User: The target is [ribosomal protein bS18]-alanine N-acetyltransferase from Oceanospirillaceae.

Target sequence: MAEARALSAADLTALCDFQTLCFDPPWSEALLRRQLQKPDGLNLGLYDGGELIAFALCSRLFDEAELLQIAVLPQRRREGLGRRLLEDMMSRLACDGCQRLLLEVRASNAAALSLYRILGMQEDGRRRGYYSSASGTEDALLMSKTFTG

Starting nanobody, numbered sequentially along the chain: QVQLVESGGGSVQAGGSLRLSCAASGRDFSDSSMAWFRQAPGKERENVAVIRYWGGRKYYAESVKGRFTISRDNAKNTVYLQMNSLKPEDTAVYYCAAIERIPVGGGNSHLEYYWGQGTQVTVSS

Model: All structures and effects here come from structure prediction, and none rests on a binding measurement.

User: Is the predicted effect of V50→A/R57→T on affinity enhancing, neutral or detrimental?

Model: Detrimental, so the starting design stays. In the binder's CDR2, V50 rests against target L61 and F62, while alanine reaches only F62. R57 forms a salt bridge with target E64, whereas threonine finds no lasting partner. Either loss could explain the drop.

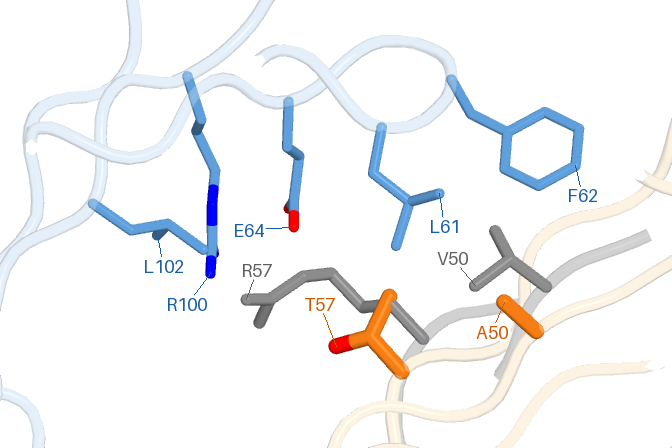
V50→A/R57→T near target L61, F62, E64 and R100, with old side chains gray, new ones orange and target residues blue. In every panel, a dashed line is a polar contact in that particular model; only those that persist from model to model count as bonds in the text.

User: Does P103→L reduce the binder's predicted affinity?

Model: Yes, it reduces it. Both side chains at this CDR3 position lie against target Y130 and Y131, though the mutant loses the hydrogen bond from binder W54 to target D124. The local contacts don't explain the result, but proline's rigidity may help shape the loop.

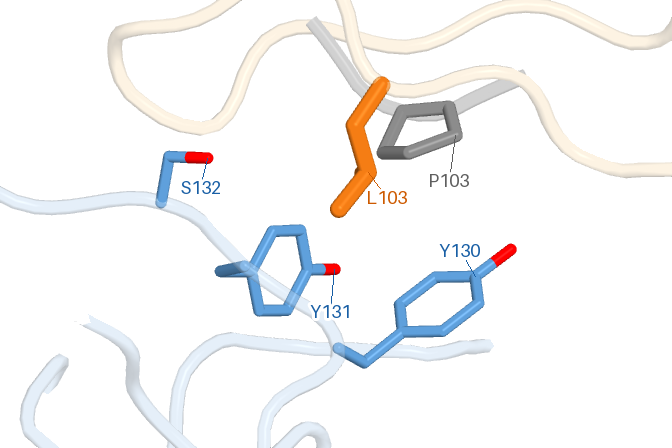
P103→L beside target Y130 and Y131.

User: Does the R52→E mutant lose or gain modelled affinity relative to the best design so far?

Model: It loses a great deal, and the prediction can no longer place the binder reliably. R52, in CDR2, forms salt bridges with target E64 and E66. Glutamate would put a negative charge against that acidic patch, so repulsion is the likely cause.

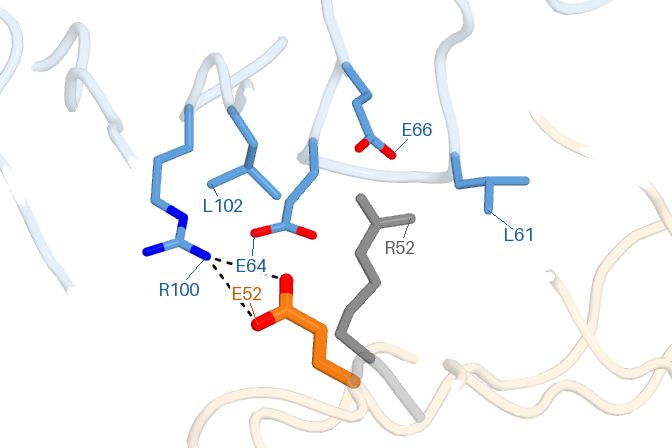
R52→E with target L61, E64 and E66.

User: How is N108→S expected to fare against the target?

Model: It fares better and is carried forward. In CDR3, asparagine touches target F23 and Q69, whereas serine hydrogen-bonds to W27 and Q69. Next door, binder S109 gains a backbone-to-backbone hydrogen bond with target L68 and a hydrogen bond to Y130. The smaller polar side chain may let the loop settle closer.

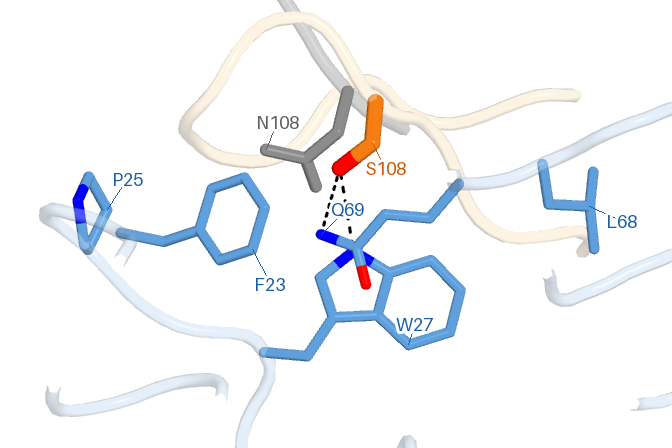
N108→S among target F23, W27, L68 and Q69.

User: Does G106→D/H110→Y make this a better binder in the prediction?

Model: Yes, it does, and both CDR3 mutations are kept. Binder G106 only grazes the target, while aspartate meets F23 and hydrogen-bonds to Q69. Tyrosine covers target W27 and L31 as histidine does, perhaps more fully with its larger ring. Binder S109 loses its bond to target Y130. Neither mutation can be credited alone.

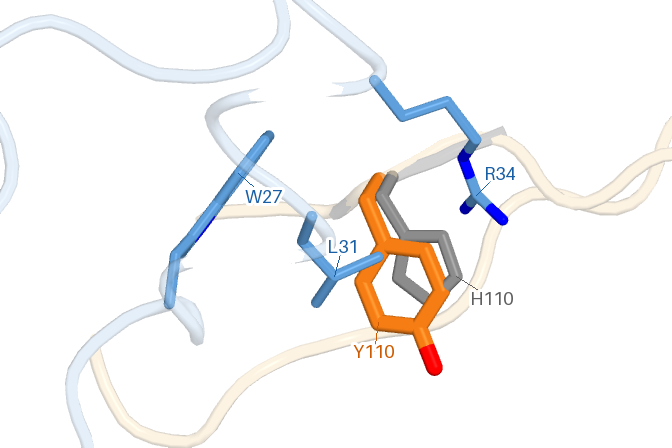
H110→Y beside target W27, L31 and R34.

User: Quick question: is R57→W predicted to make the binder bind better?

Model: No, it is predicted to bind worse. Tryptophan lies against target R100 and D124 but gives up the salt bridge with E64. That charge pair seems worth having, even though it puts the binder's arginine near the positive target R100.

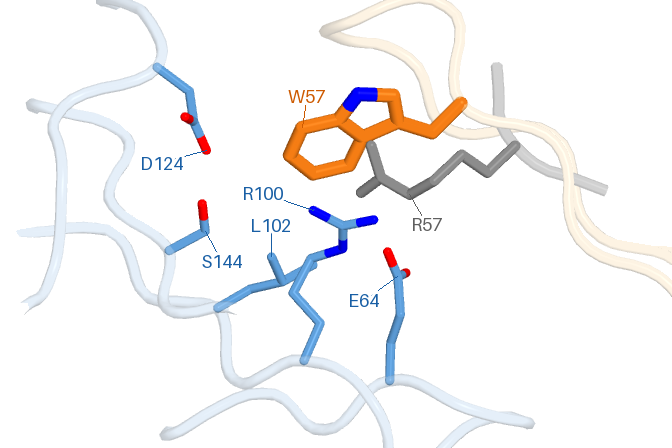
R57→W near target E64, R100 and D124.

User: How would you classify the computed effect of S108→N: enhancing, neutral or detrimental?

Model: Detrimental. Restoring asparagine trades serine's hydrogen bonds to target W27 and Q69 for simple contact with F23 and Q69. The backbone bond between binder S109 and target L68 also goes. The preference for serine therefore holds with binder D106 and Y110 in place.

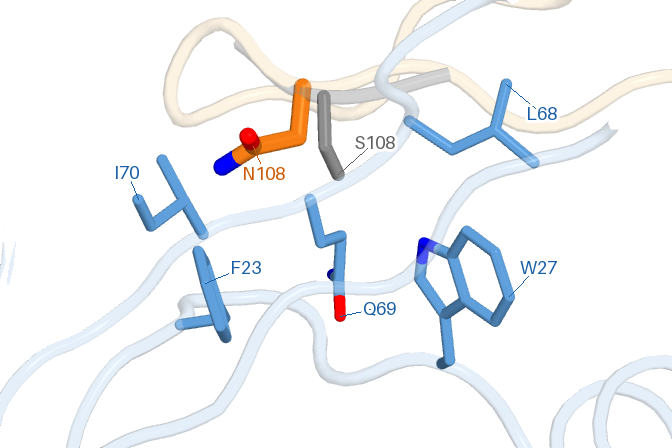
S108→N with target F23, W27, L68 and Q69.

User: Does R101→L/S108→A lower the predicted affinity?

Model: Yes, sharply. R101, in CDR3, forms salt bridges with target E66 and E104 and hydrogen-bonds to the L67 backbone. Leucine touches both glutamates but cannot balance their charge. Alanine lacks the hydroxyl that links binder S108 to target W27 and Q69. Both losses probably contribute.

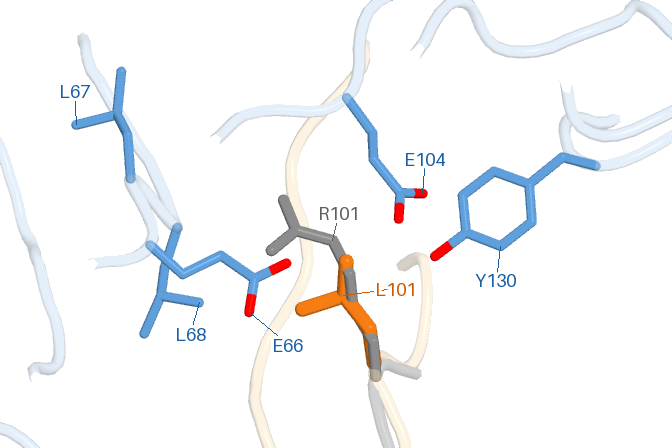
R101→L near target E66, L67, E104 and Y130.

User: Is modelled affinity lost or gained with G55→L/V104→M/G105→P?

Model: It is gained, and this mutant becomes the best design so far. In CDR3, methionine keeps valine's contact with target W27. Proline retains the backbone hydrogen bond to target R106, adds contact with P25 and may stiffen the loop. Position 55, in CDR2, has no consistent partner before or after. Which mutation matters is unresolved.

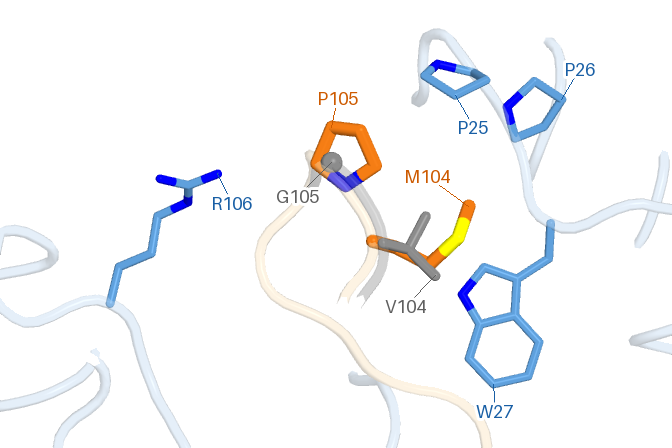
V104→M/G105→P beside target P25, W27 and R106.

User: How does S108→Y/Y110→N compare with the best design so far in the prediction?

Model: It fares much worse. Tyrosine at binder 108 reaches target F23 and the I70 backbone but loses the hydrogen bond to W27. Asparagine at 110 still touches target W27 and L31, without an aromatic face. Backbone bonds from binder S109 to target L68 and from binder L111 to target R34 vanish, suggesting that this stretch is displaced.

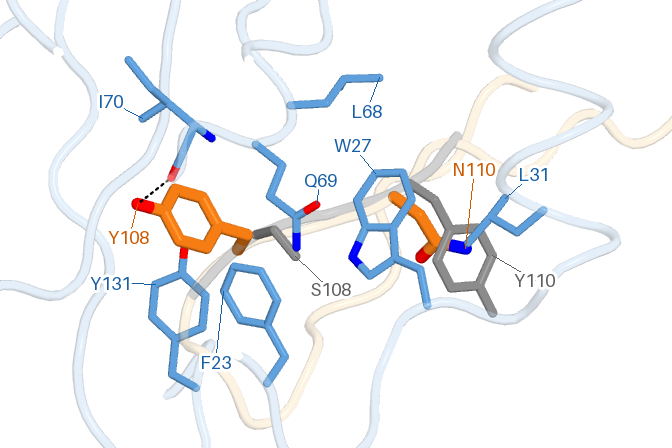
S108→Y/Y110→N among target F23, W27, L31, Q69 and I70.

User: Is the binder predicted to be better with W54→H/P103→M?

Model: No, worse. W54, in CDR2, spreads across target L102, L103, D124, L142 and M143. The smaller histidine keeps the hydrogen bond to D124 but loses L103 and M143. Methionine keeps proline's contacts with target Y130 and Y131. Reduced hydrophobic coverage, a looser CDR3 or both may be responsible.

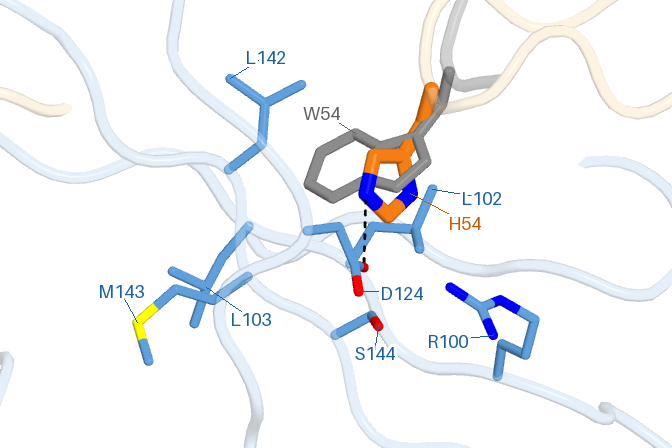
W54→H with target L102, L103, D124, L142 and M143.

User: Does predicted binding go up with Y59→M/I99→L?

Model: No, it stays about the same, and the mutations are not kept. In CDR2, methionine gives up tyrosine's hydrogen bonds to target E64 and R100, and meets L61 instead of D63 while keeping F62 and E64. Either residue at 99, in CDR3, only brushes target L61. Those hydrogen bonds may be dispensable, or offset by new contacts from binder Y53 to target R127 and L142.

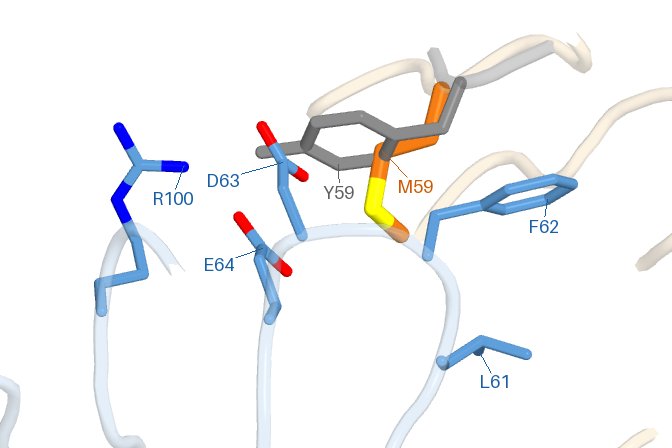
Y59→M near target L61, F62, E64 and R100.

User: Is R57→Y/S108→N enhancing, neutral or detrimental for computed affinity?

Model: Strongly detrimental. Tyrosine stays against target R100 but loses the salt bridge with E64, and binder W54 loses its hydrogen bond to target D124. Asparagine does hydrogen-bond to target W27 and Q69 here, so missing bonds at 108 cannot explain this drop. Replacing either R57 or S108 alone is also unfavorable in earlier mutants.

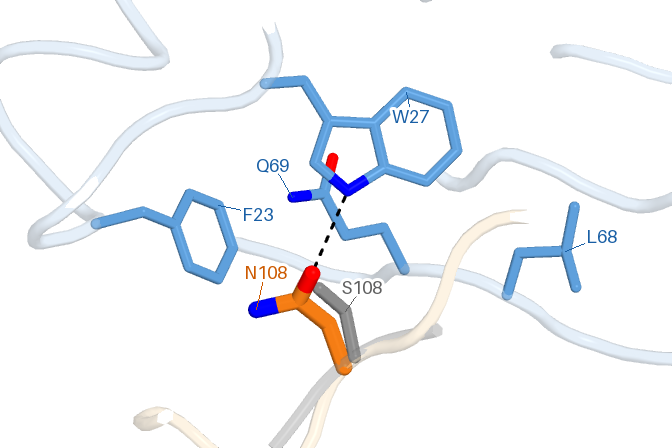
S108→N beside target F23, W27 and Q69.

User: Does R101→G/P103→T weaken predicted binding?

Model: Yes, it weakens it. Glycine forfeits the salt bridges with target E66 and E104 and makes only faint contact with Y130. Threonine still meets target Y130 and Y131. The missing charge is a plausible cause, though both mutations could also make CDR3 more flexible.

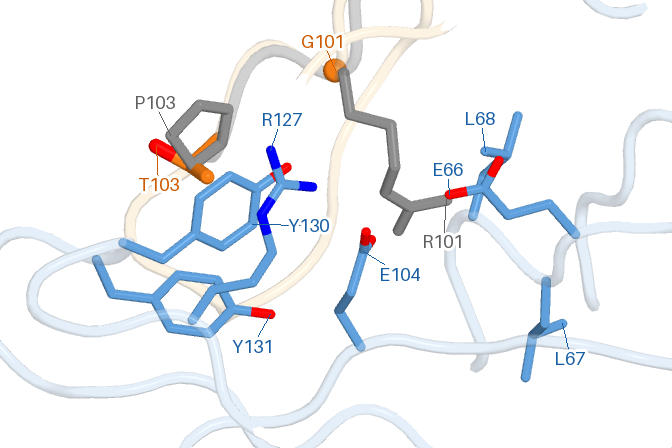
R101→G/P103→T with target E66, E104, Y130 and Y131.

User: Does the L111→K mutant lose or gain predicted affinity against the best design so far?

Model: It loses affinity. At this CDR3 position, lysine preserves leucine's contact with target L68 and its backbone bond to R34, and even adds a salt bridge with E66. The contacts alone don't explain the loss. Partly burying a charge beside L68 may cost more than the bridge returns.

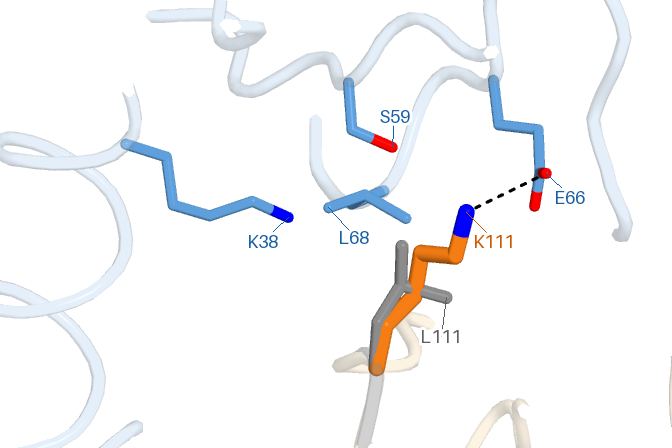
L111→K near target K38, E66 and L68.

User: How is W54→F/M104→E/D106→E expected to fare?

Model: It fares worse. Phenylalanine cannot donate tryptophan's hydrogen bond to target D124, and it loses target L102, L103 and M143. Glutamate at binder 104 only skims target W27, where methionine sits snugly. Glutamate at binder 106 keeps aspartate's contacts with target F23 and Q69, so the other mutations are likelier causes.

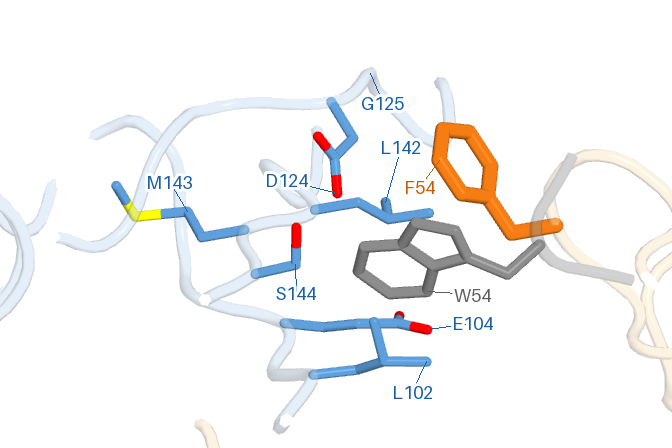
W54→F among target L102, D124, L142 and M143.

User: Does R52→I/I102→V/D106→Y make a better binder, according to the prediction?

Model: No, a worse one. Isoleucine at 52 touches target L61 and E64 but has no salt bridges with E64 and E66. Tyrosine at 106 extends from target F23 to D24 and P25, losing the hydrogen bond to Q69. Binder 102, in CDR3, stays marginal to target Y130. The added surface contact apparently cannot replace the polar pairings.

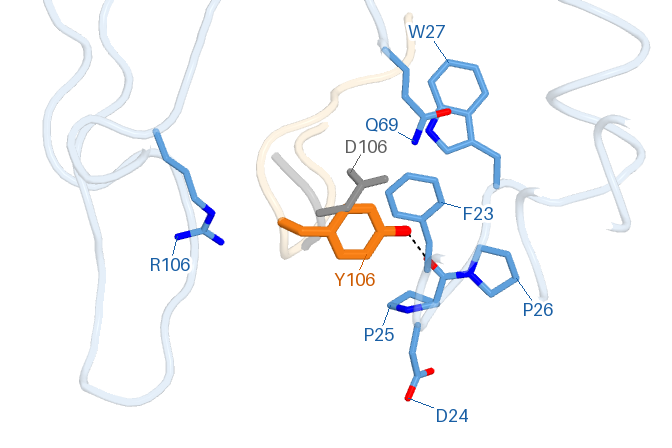
D106→Y beside target F23, D24, P25 and Q69.

User: Is binding expected to improve with R101→N/P105→E/G107→H?

Model: No, it is predicted to be far worse. Asparagine offers a hydrogen bond to target E66 in place of arginine's salt bridges with E66 and E104. Glutamate at 105 stays by target P25 but loses the backbone bond to R106. Histidine at 107 keeps glycine's backbone bond to target Y131 and adds a hydrogen bond to R106. Lost charge pairing and an altered CDR3 shape could both contribute.

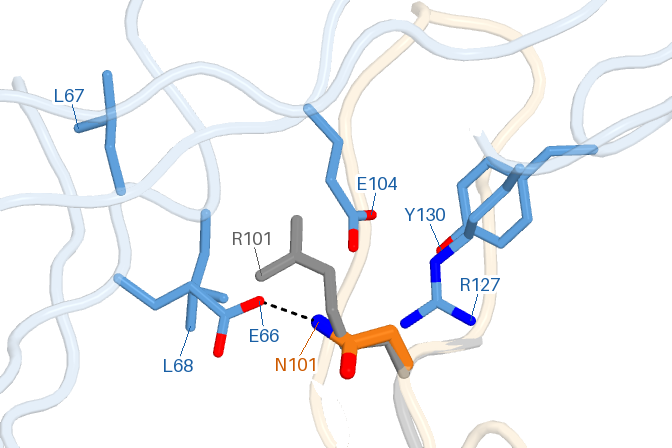
R101→N with target E66, E104, R127 and Y130.

User: Which design is best overall, and what does this target want from a binder?

Model: The best carries G55→L/V104→M/G105→P/G106→D/N108→S/H110→Y. It is predicted to bind far better than the start, with a confidently modelled interface.

Final sequence: QVQLVESGGGSVQAGGSLRLSCAASGRDFSDSSMAWFRQAPGKERENVAVIRYWLGRKYYAESVKGRFTISRDNAKNTVYLQMNSLKPEDTAVYYCAAIERIPMPDGSSYLEYYWGQGTQVTVSS

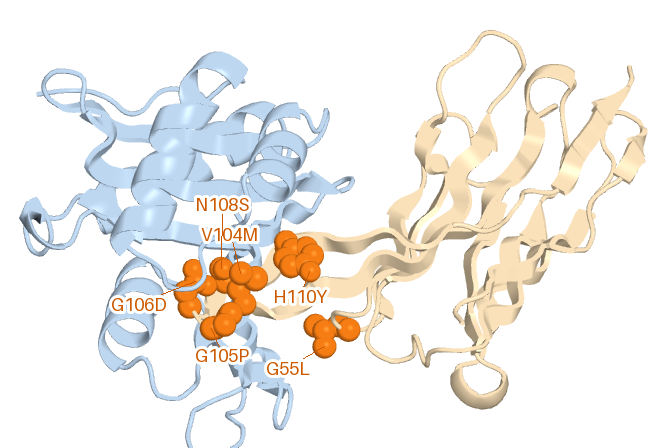
The whole final complex, with the target pale blue, the binder pale orange and side chains that differ from the start as orange spheres.

The predictions favor arginines at binder 52, 57 and 101, facing the target's acidic E64, E66 and E104. They also favor tryptophan at binder 54, which covers the hydrophobic patch around target L102, L142 and M143 while hydrogen-bonding to D124. The evidence for 54 and 101 comes only from combined mutations.

In CDR3, they favor proline at 103 against target Y130 and Y131, a small polar serine at 108 by target W27 and Q69, and leucine at 111 against target L68. Binder M104, P105, D106 and Y110 suit the target surface around F23, P25, W27 and L31, though their individual contributions are unknown. Binder Y59 appears more tolerant of change.

The changes to avoid, by these predictions, are removing those arginines, reversing the charge at 52, shrinking the ring at 54, replacing P103, enlarging the side chain at 108 and putting lysine at 111, even though it forms a new salt bridge.